The target is a bacteriocin immunity protein from Bacillaceae, or possibly one domain of it. Its binding site is mostly helical and takes in the C-terminal end of the sequence shown. The binder is an antibody Fv.

Target sequence: MTSEHLLAAYQTLWLNRSFAPKQSMTSEDQLREAILKDLRDEMTHPRVRQTPYVKYHLGIKRILNSSLSSDEKVALTSLYTNLLDSCI

Starting design: VH: EVQLVQSGAEVKKPGASVKVSCKASGYTFTEHPMHWVRQAPGQGLEWIGYIFLLLDTITYRRKFQGRVTMTADTSTSTVYMELSSLRSEDTAVYYCARLKTVFDPGNKRSYWGQGTLVTVSS VL: DVQVTQSPSSLSASVGDRVTITCRSSQSVDLLSSYILLSWYLHKPGKAPQLLIYEASKRASGVPDRFSGSGSGTDFTLTISSLQPEDFATYYCQQRYSRPLTFGQGTKVEIK

Predicted complex (target, then binder):
């Protein structure tokens, strides 16, 4: 499965995918950055951010409860897990 | 302020075990991995493993698998590393450490215990 | 296992010298172009290791600006622009991209 396909699959989980791809980044880097931003809770005000472990749990549930294929679910949950582990 | 305070120096005979303690203060120690690193005389730094209570995970470097056990006592905020079947090459200073991570953006430091000398001699 | 190899093993230098230490990893340690999981430590006898550089190029708290790190992928450099008396120590690179975490063999910087 290509990083382009996996990035597109990930973006469907957020329902707002109109614009803002970073054309200077590879699809792999864009996907990893998006997941790290989710795990760091960067879209939330700093004072009330949740821990990366709570965000991991919520991210895994979002993936598993989605209409993505089993292969896409395995790839995305594996990437969340690997990024969490590398960043602990 | 974050502090890691280790137990005192130990002298052991080959075949014995040693258990080094590391008491954490100034942060919620269960929410961060605690690493153990050693340095034998004249050698570099060697990673042993970590314990991470929040995720209930323990990881040991393969060469120590079967001889090392890491545990914690949450009531005293203390992590322990026990090394069994000691050999002369296990003579080293042992450190506990909280390492700088990507998930810790407000923190630009690593935190280390003062070190515990373990001497293994006949 | 990801191995990291330092060069040189030791060097002699005078106060004021520019010092360069290199580190090579057996595989890329880049998580992202902006998250390169290589660190540099300073270690003196009788003291705990001190973090100097994290993520290849970012200085840790309290580290003077004479210390700089660079590199990506597999090739990394620590530079001390003007060596000070307190900088005589052993320096280690460390990767944290994968388990086991591994340190370089060390570079001992000695006074000439």

Numbering is sequential along each chain, and antibody residues are marked heavy or light. At the start, the heavy chain sits mainly over target R40, Y53, C87 and I88, while the light chain meets the D29 to L36 stretch and the area around S86. Structures and outcomes are computed rather than measured, with binding changes reflecting how a model rates each predicted interface.

## Step 1: heavy P33E

Heavy P33 in CDR-H1, which rests against target I88, becomes glutamate. The variant ranks far lower and is dropped. The model cannot place it reliably, but a plausible cause is the cost of putting a charge beside a hydrophobic side chain.

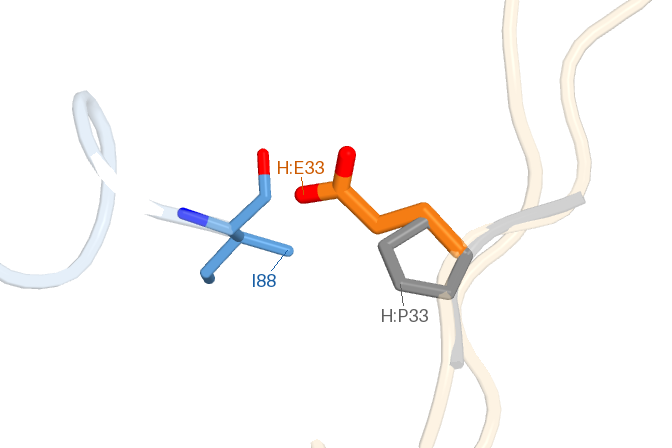
Heavy P33E laid onto the earlier pose near target I88, with the old side chain gray, the new one orange and the target blue. These views use one predicted model apiece and draw its polar contacts as dashes; the text goes by what most predictions agree on, which may be fewer bonds.

## Step 2: heavy T101N

Heavy T101 in CDR-H3 also touches target I88, and changes to asparagine. The predicted effect is positive, and the substitution enters the working design. Asparagine keeps the contact, while heavy Y50 now reaches target I88 and heavy F103 reaches target Y53. The benefit may come from better seating of these nearby rings.

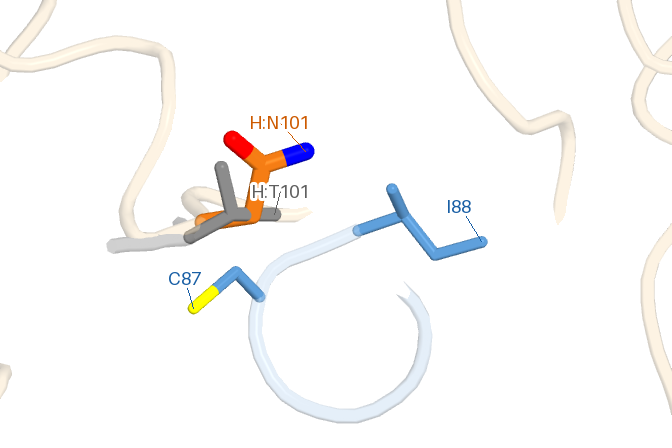
Heavy T101N with target C87 and I88.

## Step 3: light R99K

Lysine replaces light R99 in CDR-L3, which in the working design hydrogen-bonds to the backbone of target D85 and I88. By the model, this variant is more likely to bind, so it is carried forward. Lysine bonds to the same partners with the same charge, and the contacts do not explain the gain.

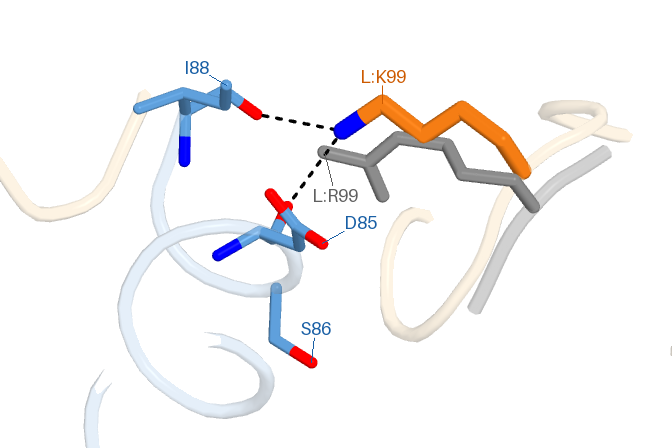
Light R99K with target D85, S86 and I88.

## Step 4: light L31W

Light L31 in CDR-L1 lies against target L83 and S86, and becomes tryptophan. This is expected to reduce affinity sharply, and leucine stays. No dependable binding arrangement emerges, possibly because the double ring is too large for the space beside the target helix.

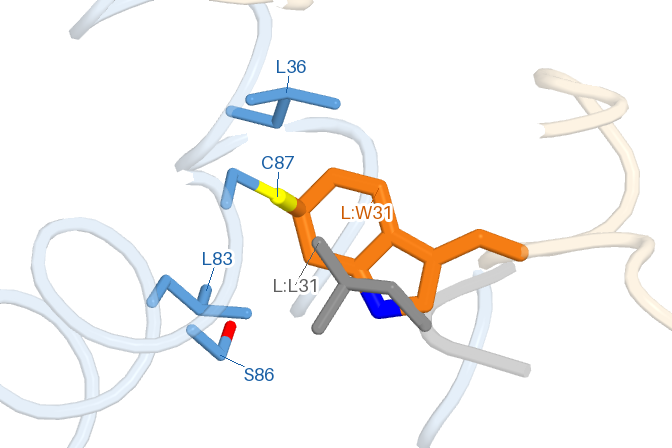
Light L31W with target L36, L83, S86 and C87.

## Step 5: heavy N101F

Heavy N101, in contact with target I88, changes to phenylalanine. The predicted effect is strongly negative, and asparagine is retained. The modelled complex is too uncertain to show new contacts. Since threonine and asparagine are both accommodated, the position probably suits a small polar side chain.

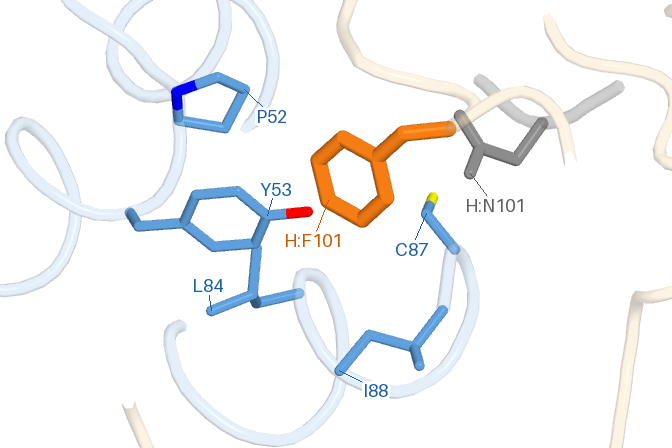
Heavy N101F with target P52, Y53, L84, C87 and I88.

## Step 6: heavy L55D

Aspartate replaces heavy L55 in CDR-H2, which leans on target Y53. The model finds the variant much less likely to bind, and it is set aside. Its placement on the target is uncertain. A short, charged side chain is presumably a poor substitute for leucine against an aromatic ring.

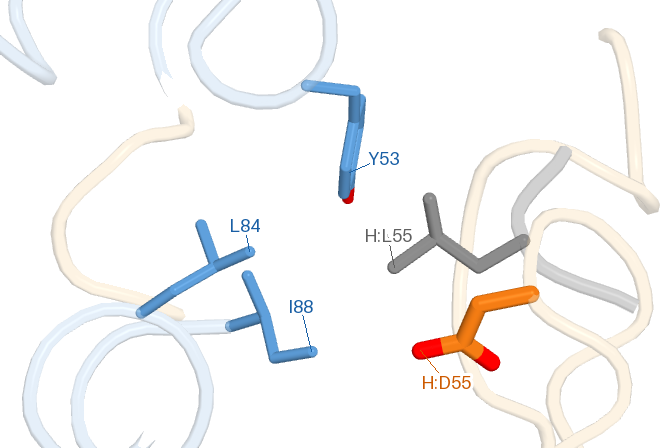
Heavy L55D with target Y53, L84 and I88.

## Step 7: heavy V102S

Heavy V102 in CDR-H3 becomes serine. The valine touches target C87, and its backbone hydrogen-bonds to target R40 and to the C87 backbone. The variant ranks far lower and is not kept.

Serine preserves these contacts, and light R96 gains a bond to the backbone of target S86. However, heavy Y50 and light K99 lose target I88, and heavy F103 loses target Y53. Valine's branched, nonpolar side chain may hold the loop in a shape that supports the wider interface.

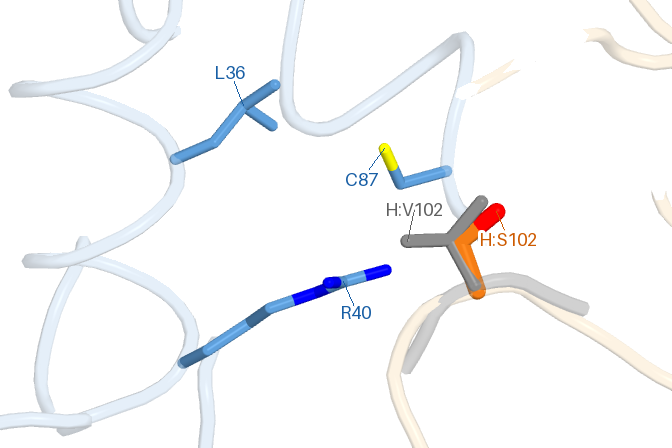
Heavy V102S with target L36, R40 and C87.

## Step 8: light L32T

Light L32 in CDR-L1, lying against target D29, R32 and E33, changes to threonine. The substitution is expected to enhance affinity and joins the working design.

Threonine still touches target R32 and E33, and adds a hydrogen bond to E33. Next to it, light S33 gains hydrogen bonds to target D29, and the light S34 backbone gains one to target E33. A small hydroxyl-bearing residue likely suits this charged patch better than leucine and lets the loop settle closer.

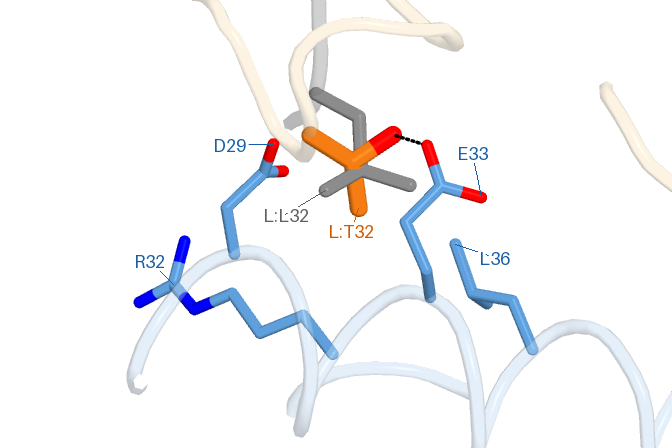
Light L32T with target D29, R32, E33 and L36.

## Step 9: heavy Y50R

Arginine replaces heavy Y50 in CDR-H2, which only grazes target I88. The predicted effect is negative, so tyrosine remains. Arginine makes fuller contact with I88 and light Y35 gains a hydrogen bond to target E42, but heavy F103 loses target Y53. That loss, or the charge beside a nonpolar side chain, may outweigh the gains.

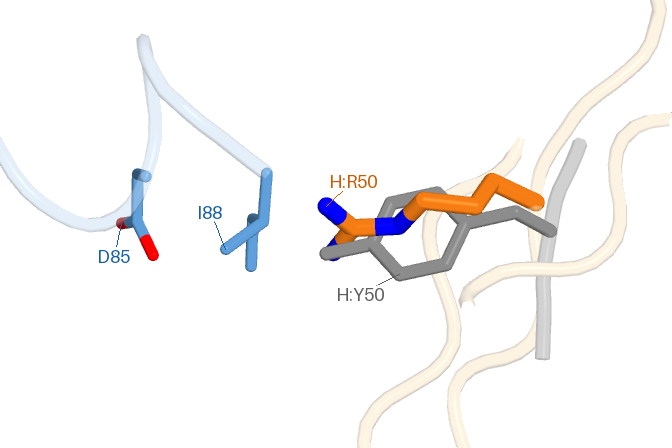
Heavy Y50R with target D85 and I88.

## Step 10: heavy F52W

Heavy F52 in CDR-H2 spans target Y53 and I88, and becomes tryptophan. The variant is far less likely to bind, by the model, and is discarded. Tryptophan keeps only I88. Heavy P33 also loses target I88, heavy F103 loses target Y53 and light L31 loses target L36, which suggests that the larger ring disturbs a close fit.

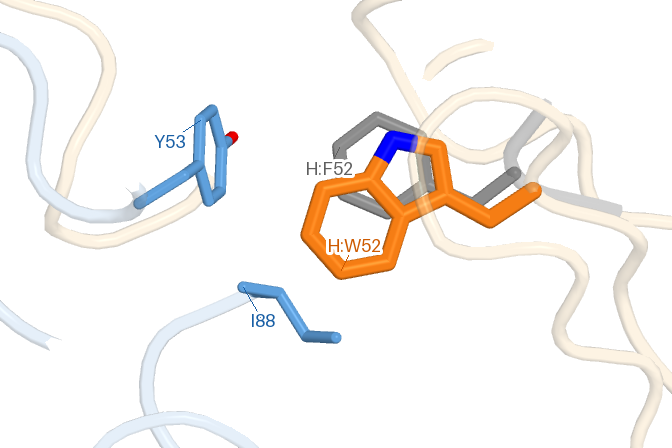
Heavy F52W with target Y53 and I88.

## Step 11: light T32H

Light T32, which touches target R32 and hydrogen-bonds to target E33, changes to histidine. This ranks lower, and the working design is unchanged. Histidine contacts target D29 and E33 without the hydrogen bond, and light S34 loses its own bonds to E33. The ring may be too bulky for this polar network.

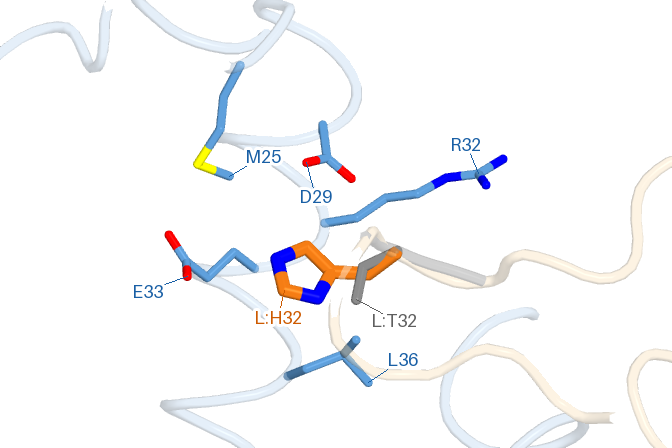
Light T32H with target M25, D29, R32, E33 and L36.

## Step 12: light L31F

Phenylalanine replaces light L31, which now contacts target L36, L83 and S86 and bonds through its backbone to target R32. The predicted effect is large and negative, so leucine is kept.

The ring retains those contacts and adds target C87, while heavy F103 gains target L36 and light Y35 bonds to target E42. Against that, heavy F103 loses target Y53, light L37 loses target S86, and the light S34 backbone loses its bond to target E33. Taken with the tryptophan result, this suggests that aromatic bulk here displaces neighbouring contacts.

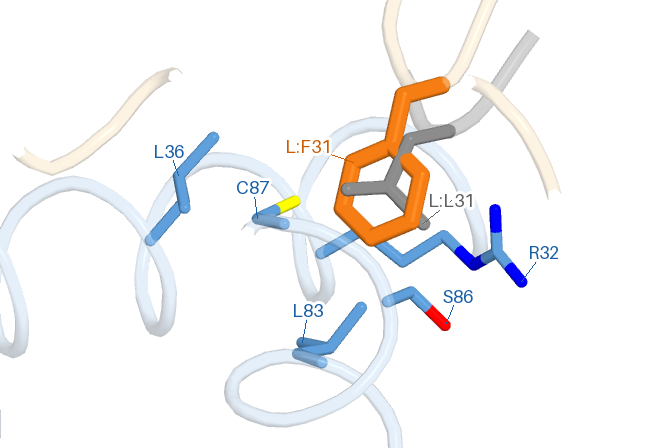
Light L31F with target R32, L36, L83, S86 and C87.

## Step 13: light T32N

Light T32, set against target R32 and bonded to E33, becomes asparagine. The change is expected to reduce affinity, and threonine stays. Asparagine only brushes target E33 and L36. The bonds from light S33 to target D29 and from the light S34 backbone to target E33 disappear. Polarity alone seems insufficient, and threonine's shape and hydroxyl position probably matter.

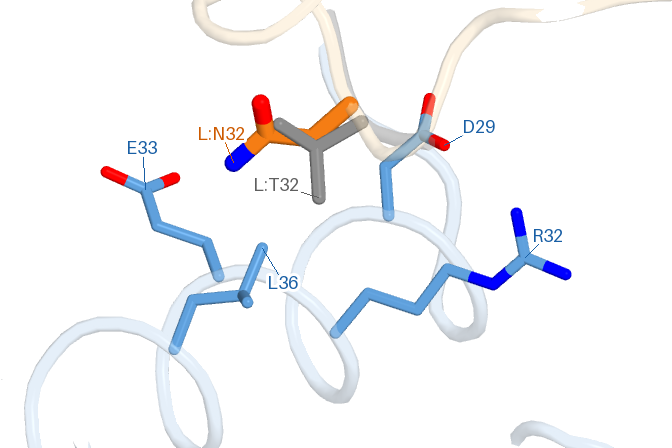
Light T32N with target D29, R32, E33 and L36.

## Step 14: heavy P105D

Heavy P105 in CDR-H3, in marginal contact with target R40, changes to aspartate. The predicted effect is about neutral, and the working design keeps proline. Aspartate forms a salt bridge with R40, and heavy N101 gains target C87. The cost of desolvating the charges or losing proline's rigidity may cancel the benefit.

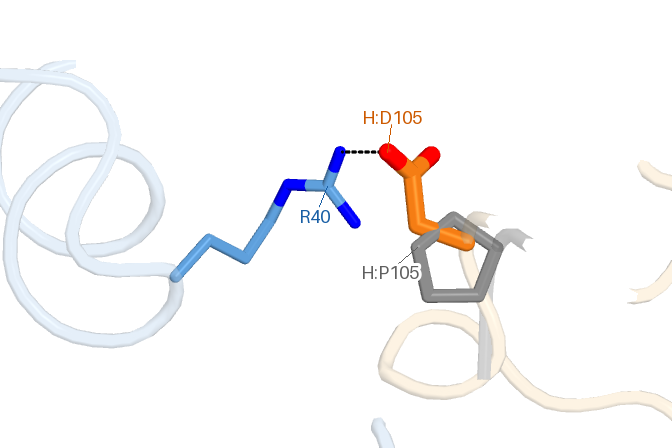
Heavy P105D with target R40.

## Step 15: heavy V102I

Isoleucine replaces heavy V102, which sits on target C87 and makes backbone hydrogen bonds to it and to target R40. The variant ranks lower and is not adopted. Isoleucine reaches target L36, still touches C87 and keeps the R40 bond, but the backbone bond to C87 is gone and light L37 loses target S86. With serine also ranking lower, the position appears to need a nonpolar group of valine's size.

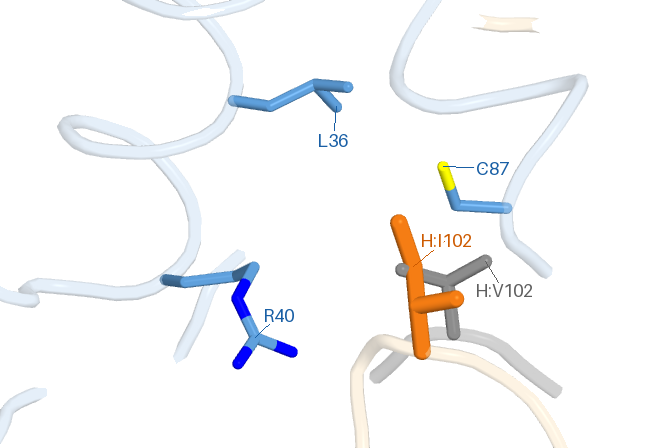
Heavy V102I with target L36, R40 and C87.

## The final design

The best design combines heavy T101N, light R99K and light L32T. It ranks far higher than the start, and its interface is predicted with confidence.

Final sequence: VH: EVQLVQSGAEVKKPGASVKVSCKASGYTFTEHPMHWVRQAPGQGLEWIGYIFLLLDTITYRRKFQGRVTMTADTSTSTVYMELSSLRSEDTAVYYCARLKNVFDPGNKRSYWGQGTLVTVSS VL: DVQVTQSPSSLSASVGDRVTITCRSSQSVDLTSSYILLSWYLHKPGKAPQLLIYEASKRASGVPDRFSGSGSGTDFTLTISSLQPEDFATYYCQQRYSKPLTFGQGTKVEIK

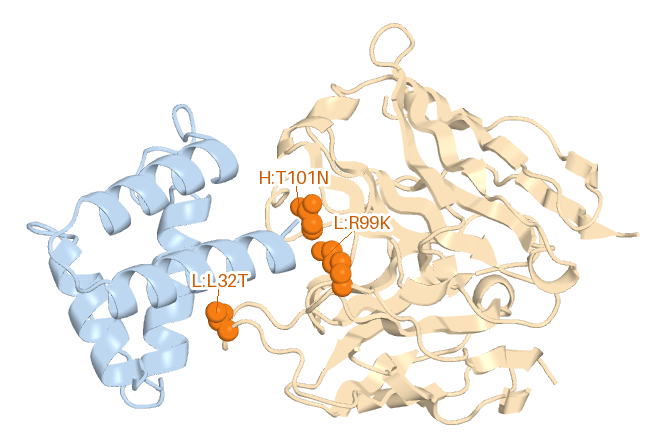
The final complex, with the target pale blue, the binder pale orange and the side chains that differ from the start as orange spheres.

## What the target wants from a binder

The predictions favor a close-fitting hydrophobic surface around target Y53 and I88, supplied by heavy P33, F52, L54, L55 and F103. Heavy F103 reaches widely across the site, and its contact with target Y53 is lost in several lower-ranked variants. Beside it, the model prefers a small polar residue at heavy 101, asparagine above threonine, and valine at heavy 102 with its backbone bonded to target R40 and C87.

On the light chain, the predictions favor leucine at 31 against target L36, L83 and S86. They also favor threonine at light 32 followed by serines at 33 and 34, together hydrogen-bonding to acidic target D29 and E33, and lysine at light 99 facing the backbone of target D85 and I88.

The modelled results argue against charge at heavy 33, 50 and 55, larger aromatic side chains at heavy 52, heavy 101 and light 31, serine or isoleucine at heavy 102, and histidine or asparagine at light 32. An added contact, even a salt bridge, does not by itself improve predicted binding.